# Editing a nanobody against a putative O-methyltransferase

The target was a putative O-methyltransferase from Bacteroidota. The site lay mostly along the helices near its N-terminus and the loop between them, with help from loops much later in the chain.

Target sequence: MELINKLVQQYAELHTSSEDPLLREVSIFTNTQHADPQMLSGHLQGKVLEMISYMLRPRRILEIGTFTGYSALCLAKGLTTDGLLHTIDIREADVQLAKSYFEKSENSHKIISHCGNAISVIETLDEEWDLVFIDADKPAYIDYFNLVFPRLRKNGIILADNVFFHGQVLDNPVSGKSAKGIDAFNKFVNDRNDIEKVMLTIRDGLYLIRKL

Starting nanobody: EVQLVESGGGVVQPGGSLRLSCAASGFTVSSYVMYWYRQAAGIERELIAYIEENGEGFYVDSVKGRFTISRDNSENTMYLQMNSLRAEDTGLYYCAREDYDYDYDGDRRRYLDHWGQGTLVTVSS

Predicted complex (target, then binder):
Amino acid sequence: MELINKLVQQYAELHTSSEDPLLREVSIFTNTQHADPQMLSGHLQGKVLEMISYMLRPRRILEIGTFTGYSALCLAKGLTTDGLLHTIDIREADVQLAKSYFEKSENSHKIISHCGNAISVIETLDEEWDLVFIDADKPAYIDYFNLVFPRLRKNGIILADNVFFHGQVLDNPVSGKSAKGIDAFNKFVNDRNDIEKVMLTIRDGLYLIRKL
Amino acid sequence: EVQLVESGGGVVQPGGSLRLSCAASGFTVSSYVMYWYRQAAGIERELIAYIEENGEGFYVDSVKGRFTISRDNSENTMYLQMNSLRAEDTGLYYCAREDYDYDYDGDRRRYLDHWGQGTLVTVSS
Repeated sequence: MELINKLVQQYAELHTSSEDPLLREVSIFTNTQHADPQMLSGHLQGKVLEMISYMLRPRRILEIGTFTGYSALCLAKGLTTDGLLHTIDIREADVQLAKSYFEKSENSHKIISHCGNAISVIETLDEEWDLVFIDADKPAYIDYFNLVFPRLRKNGIILADNVFFHGQVLDNPVSGKSAKGIDAFNKFVNDRNDIEKVMLTIRDGLYLIRKL
Repeated sequence: EVQLVESGGGVVQPGGSLRLSCAASGFTVSSYVMYWYRQAAGIERELIAYIEENGEGFYVDSVKGRFTISRDNSENTMYLQMNSLRAEDTGLYYCAREDYDYDYDGDRRRYLDHWGQGTLVTVSS
């Protein structure tokens, strides 16, 4: 399902600052050679991630779902001088590929790659988060949230990607393990009173969540 | 038929200069994002520079300030001016034209299906 009209998307892209060359390289490789090119965040969402990172100036970022490293490179741009970004993926091939791109980044020393189950890896990290990006196993989104939220700084941000899940959250009834997981996550977030939230209608939906 | 032909490679000493050309046929260069890639022996092709439809050029850090991408629309040709060449600049240089489609989320998905044959640049003392 096309969630955004192609002409509107094209117009928005023409009015969005260009990707830097490293991001362009990752994008070209992902779209040309990777088995799952559809998982790429892309130009518009990448710039939104960059803008959020610059506005927040985070010291500690957690990313759950590295893939080819595109979003990590975007998120890292706003890091403070002593900032670190931890990125986690279970797919060893993707972790190694993303690391090869991180090494080309001016932020290479600030990006820490982890290969493993995200819940297990996060439990080993002794960090207080300023910014968390959730973009991995859809049925586990509530588990990710519950694990990271206690260590999220007051006014810290959680970004959850794919919250429309290709529009399947609109089905009646919602079906499929991933779509049900995202629908449950969206309701879980909506029912909380210790956050402020806005669901952004970009790509497959981006849930912007601020801890009160 | 889309064709891209690189020329201008050669042997040059460190600190020297070369200008590469990418002559295009079957399309108008100013209507597409055009790329230069480099391949050193035993390594995958790597992005060097690209020029967008509006004429703005972009460069990876390793060549920024030394290389300049440009085009001549009357000749339908893209150029790469390479100055202050170093040994690590040795390799086969390819030009490529961007193609794209749109994914389910409406994002433009950029990819490269049209490549030239390459032109060899050797930087040696």

Every structure and binding effect here was computed, not measured. Numbering runs sequentially along each chain and follows no antibody scheme.

In the starting model, the nanobody's Tyr35 (CDR1), Tyr50 and Glu52 (CDR2), and Arg110 (CDR3) surrounded the target's Arg24. The rest of CDR3 stretched from target Asn31 to Gln10 and Arg203. A script chose each replacement and applied it to the parent, the best design so far.

## Arg109 to Leu

Replacing Arg109 with Leu seemed to diminish predicted affinity. Both side chains rested against the target's Asn31, and the nanobody's Arg110 even gained a salt bridge to target Glu19, so the contacts did not explain the decline.

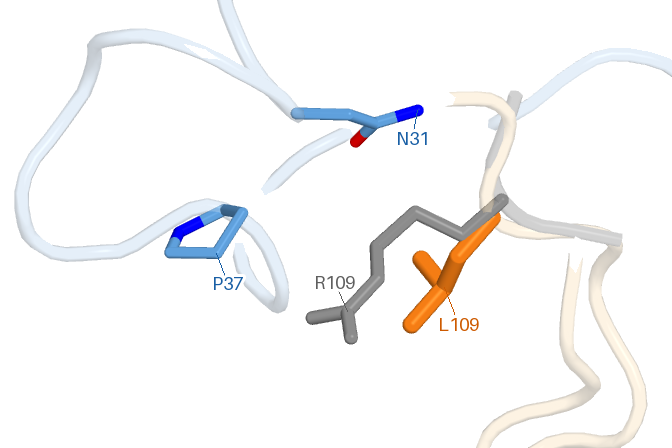
Arg109 to Leu near target Asn31 and Pro37, with the old side chain gray, the new one orange and target residues blue. These views use one predicted model apiece and draw its polar contacts as dashes; a bond that most other predictions lack is treated as absent in the text.

## Arg110 to Tyr

Modelled binding, given Arg110 to Tyr, dropped sharply. The arginine had lain against the target's Arg24, despite their shared charge, while its backbone hydrogen-bonded to target Asn31. The candidate could not be placed reliably, perhaps because a rigid ring fitted this space poorly.

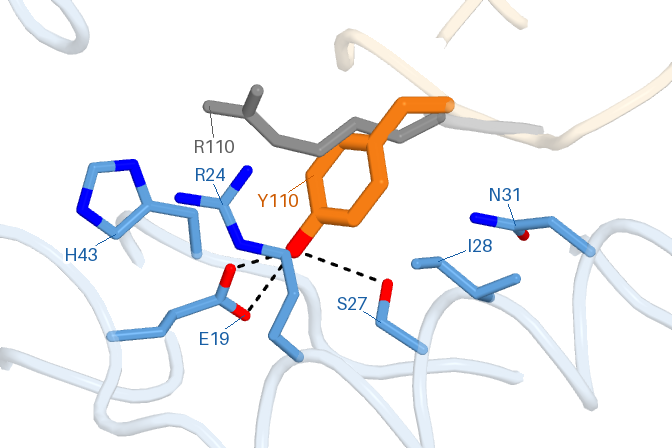
Arg110 to Tyr, with target residues including Arg24, Ile28 and Asn31.

## Gly106 to His

Gly106 to His was predicted to be about level with the parent. Glycine had only grazed the target's Ile4 and Gln9, whereas histidine hydrogen-bonded to Glu2 and leaned on Lys6 and Gln9. However, the nanobody's Tyr102 lost its contact with target Lys6 and its hydrogen bond to Gln10, possibly cancelling the gain. Glycine stayed.

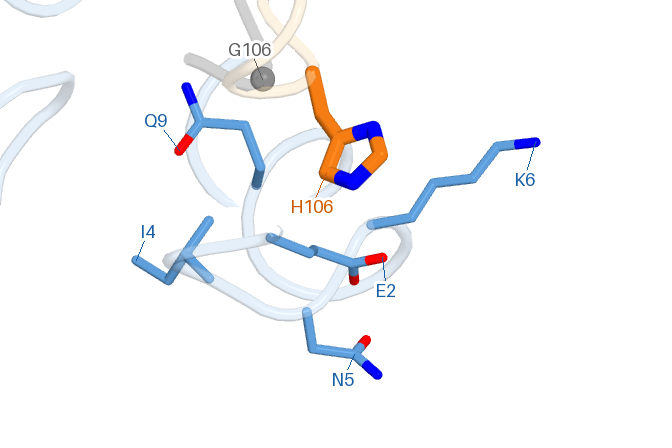
Gly106 to His, with target residues including Glu2, Lys6 and Gln9.

## Tyr111 to Asn

In silico, the affinity of the Tyr111 to Asn candidate declined relative to the parent. The ring had covered the target's Asn31 and Thr32, but the smaller asparagine reached only Thr32. Elsewhere, CDR3 lost hydrogen bonds to target Gln9, Gln10 and Glu13, and new contacts with Glu13 and Glu19 apparently did not compensate.

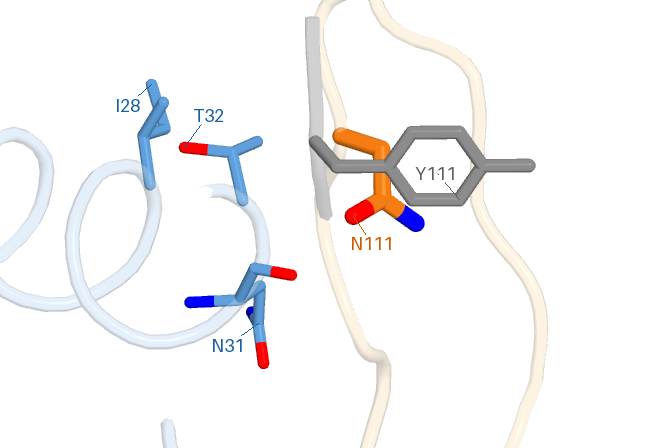
Tyr111 to Asn beside target Ile28, Asn31 and Thr32.

## Tyr50 to Thr

The computed effect of Tyr50 to Thr was much weaker target engagement. This CDR2 tyrosine had sat against the target's Pro21 and Arg24 and hydrogen-bonded to the backbone of Glu19. Threonine was probably too short to span that surface, and no trustworthy complex emerged.

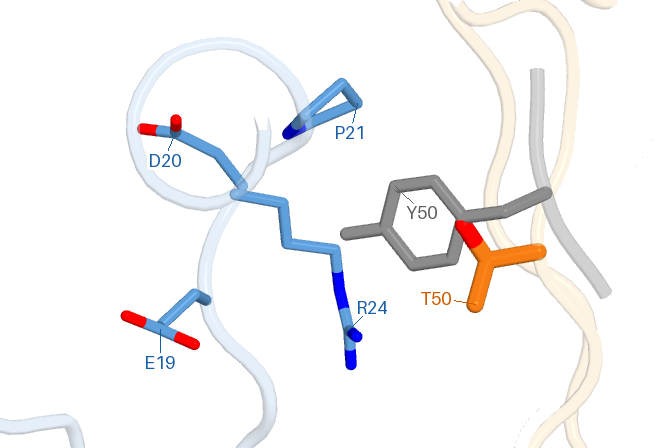
Tyr50 to Thr beside target Glu19, Asp20, Pro21 and Arg24.

## Tyr50 to His

With Tyr50 to His, the nanobody was expected to bind less tightly. The setback was milder than with threonine, although the binding geometry was again uncertain. Histidine kept a flat ring but may have lacked the size to cover target Pro21 and Arg24.

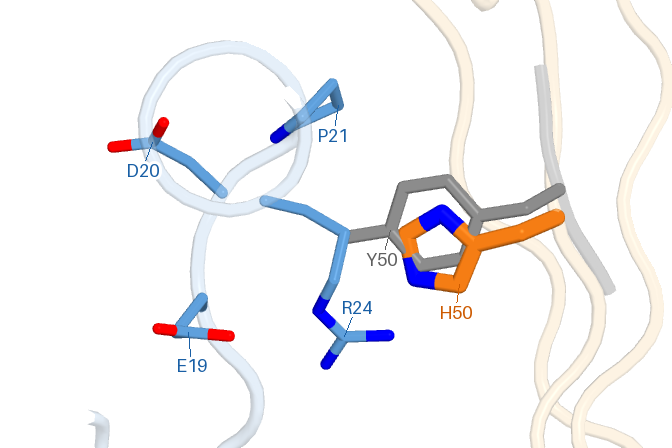
Tyr50 to His beside target Glu19, Asp20, Pro21 and Arg24.

## Asp107 to Ser

Asp107 to Ser seemed to enhance predicted affinity, and this candidate became the parent. Aspartate had made a salt bridge to the target's Arg203 and a hydrogen bond to Gln9, but it also sat near the negatively charged Glu13.

Serine only brushed target Gln9 and Glu13, and the nanobody's Asp105 no longer crowded target Asp204. Relief from charge repulsion plausibly outweighed the lost bonds.

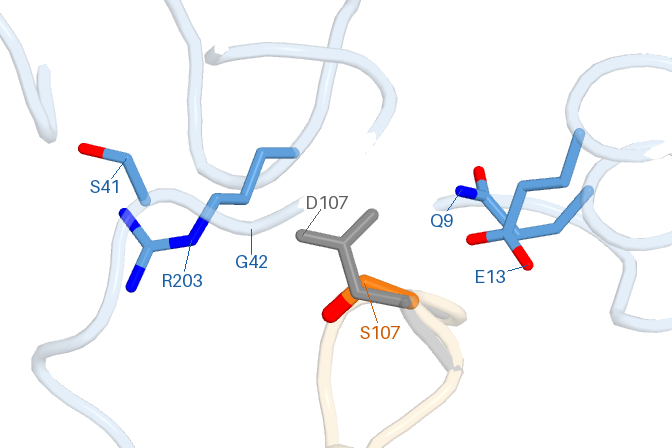
Asp107 to Ser, with target residues including Gln9, Glu13 and Arg203.

## Tyr102 to Lys

Predicted binding, given Tyr102 to Lys, fell below that of the new parent. Like tyrosine, lysine lay against the target's Gln10, but its charge found no partner. CDR3 may have given up a broad ring for nothing in return.

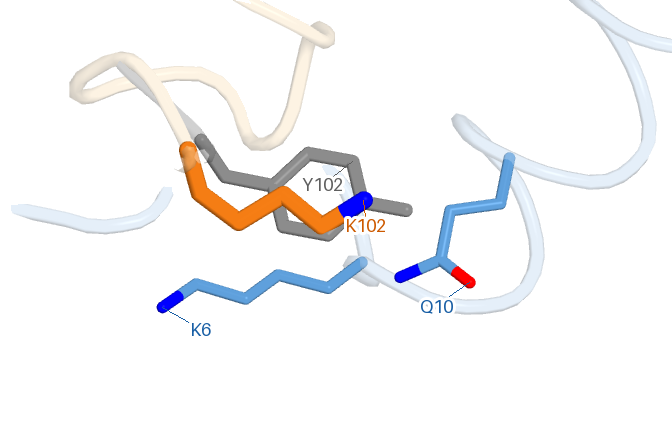
Tyr102 to Lys beside target Lys6 and Gln10.

## Tyr102 to Arg

The prediction flagged Tyr102 to Arg as probably tighter than the parent, and it was carried forward alongside Ser107. Arginine kept the contact with target Gln10 and added a salt bridge to Glu13, while the nanobody's Asp103 paired with target Arg203. Since lysine had not helped, arginine's longer reach and forked tip probably mattered beyond charge alone.

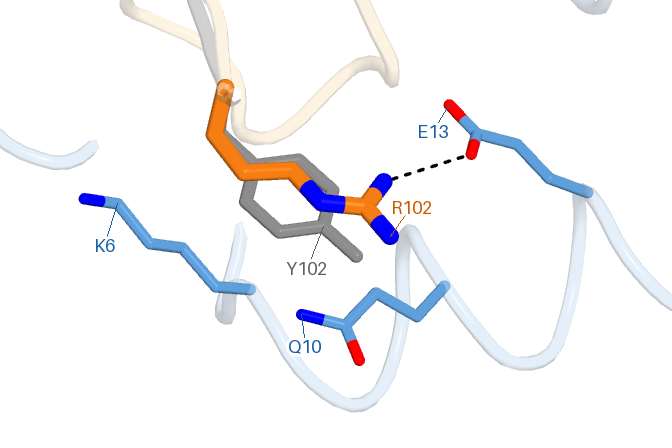
Tyr102 to Arg beside target Lys6, Gln10 and Glu13.

## Arg110 to Lys

In silico, the affinity of the Arg110 to Lys candidate declined steeply. Lysine kept the backbone hydrogen bond to target Asn31 and stayed near the positive Arg24, but no longer nestled against it. Polar contacts elsewhere were both gained and lost.

Arginines can stack through their flat guanidinium groups, which neither lysine nor tyrosine has. Lysine may therefore have kept the repulsion without the compensating fit.

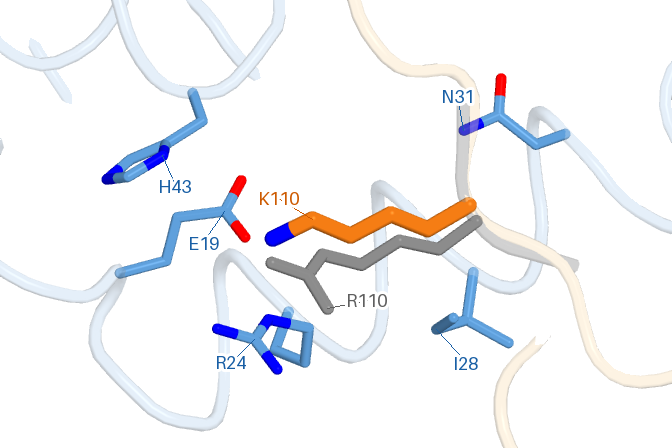
Arg110 to Lys, with target residues including Glu19, Arg24 and Asn31.

## Tyr50 to Glu

Tyr50 to Glu greatly reduced modelled engagement of the target. An acid could in principle pair with target Arg24, yet this candidate had no dependable placement. As with threonine and histidine, losing tyrosine's broad contact with target Pro21 and Arg24 was the likely cost, and nearby Glu19 and Asp20 may have added repulsion.

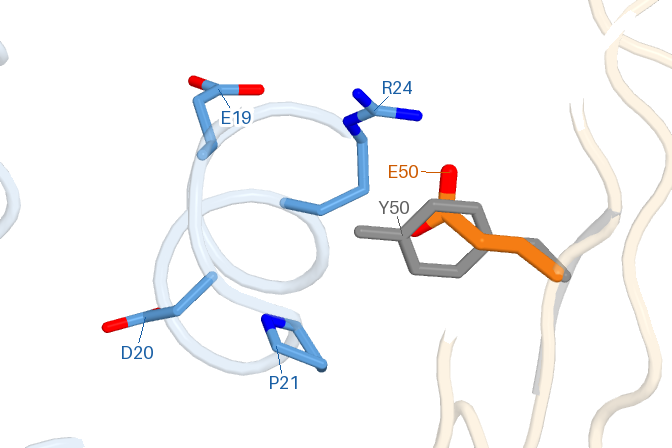
Tyr50 to Glu, laid onto the parent's pose, beside target Glu19, Asp20, Pro21 and Arg24.

## Tyr104 to His

With Tyr104 to His, the nanobody was expected to bind more loosely. In the parent, this CDR3 tyrosine pressed against the target's loop residues His166, Arg203 and Asp204. Histidine merely skimmed target Met1 and Glu2, suggesting that the larger ring was needed to hold that patch.

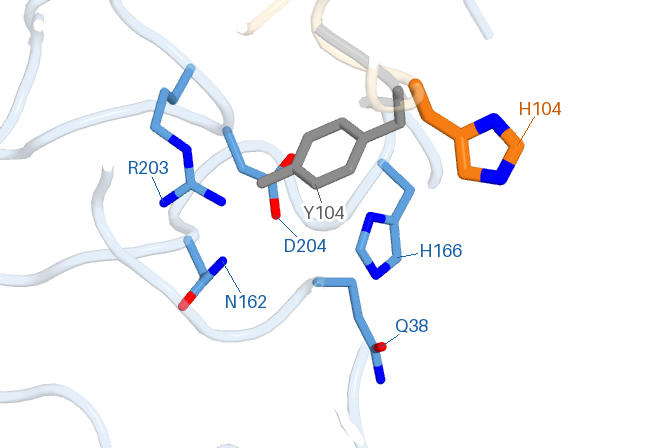
Tyr104 to His, with target residues including His166, Arg203 and Asp204.

## Asp105 to Phe

Asp105 to Phe appeared to raise computed affinity, and it joined Arg102 and Ser107 in the parent. Aspartate's salt bridge to target Arg203 gave way to a ring lying against Leu3, His166, Arg203 and Asp204. The nanobody's Tyr104 also gained hydrogen bonds to the backbones of target Met1 and His166. Despite its charges, this patch seemed to reward broad nonpolar contact over an ion pair.

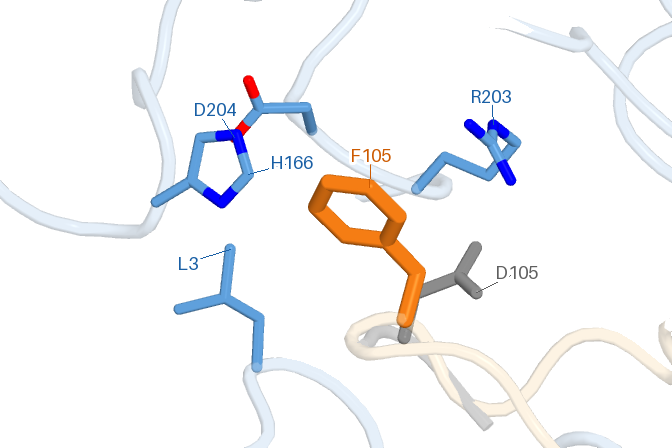
Asp105 to Phe beside target Leu3, His166, Arg203 and Asp204.

## Tyr35 to Lys

Given Tyr35 to Lys, predicted binding dropped far below the parent's. The CDR1 tyrosine had hydrogen-bonded to the target's Arg24 and rested on both it and Ile28. The candidate's position was unresolved, but lysine presumably sacrificed that fit while bringing positive charge toward Arg24.

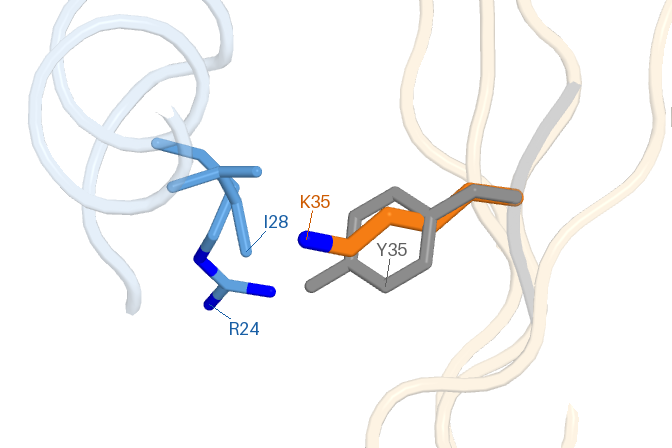
Tyr35 to Lys, laid onto the parent's pose, beside target Arg24 and Ile28.

## Tyr35 to Arg

The prediction marked Tyr35 to Arg as probably much looser than the parent, again without a credible bound arrangement. Arginine had suited position 110 beside target Arg24, but here it apparently could not stand in for tyrosine's ring and hydroxyl.

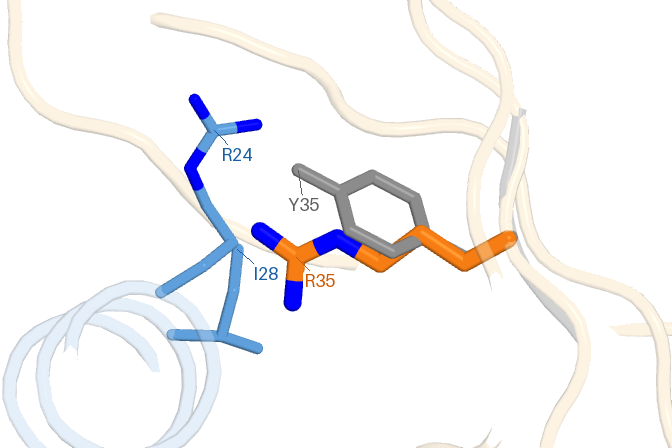
Tyr35 to Arg, laid onto the parent's pose, beside target Arg24 and Ile28.

## Phe58 to Tyr

With Phe58 to Tyr, the nanobody was expected to bind about as tightly as the parent. The CDR2 phenylalanine had leaned on target Ser18, whereas tyrosine made only glancing contact with Ser18 and Pro21. A new hydrogen bond from the backbone of the nanobody's framework Leu47 to target Glu25 may have evened things out. Phenylalanine stayed.

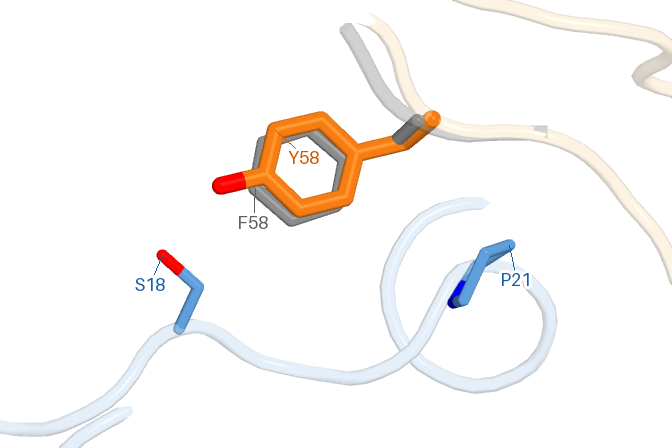
Phe58 to Tyr beside target Ser18 and Pro21.

## The final design

The best design combined Asp107 to Ser, Tyr102 to Arg and Asp105 to Phe, all in CDR3. Its predicted binding was far better than at the start, although the interface was modelled with only moderate confidence.

Final sequence: EVQLVESGGGVVQPGGSLRLSCAASGFTVSSYVMYWYRQAAGIERELIAYIEENGEGFYVDSVKGRFTISRDNSENTMYLQMNSLRAEDTGLYYCAREDYDRDYFGSRRRYLDHWGQGTLVTVSS

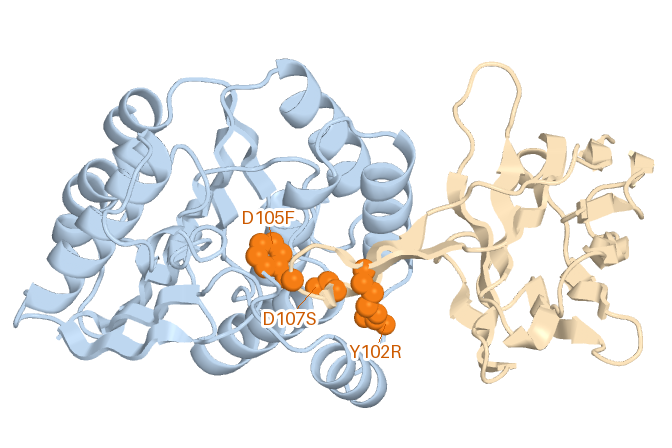
The final complex, with the target pale blue, the nanobody pale orange and the side chains that differ from the start as orange spheres.

## What this target wants from a binder

Around the target's Arg24, the predictions favored tyrosines at nanobody positions 35 and 50 and arginine at 110. The largest losses all came from these positions. Near target Asn31, they preferred the nanobody's Arg109 over leucine and Tyr111 over asparagine.

Facing target Glu13, they favored an arginine at nanobody position 102 and a small, neutral serine at 107. Against target Leu3, His166 and Arg203, they favored large aromatic rings, the nanobody's Tyr104 and Phe105. Positions 58 and 106 each tolerated the replacement tried, without a clear gain.

The predictions argued against the original acids at nanobody positions 105 and 107, positive charge at 35, and smaller side chains at 50, 104 and 111. They also argued against treating lysine as a substitute for arginine at either 102 or 110.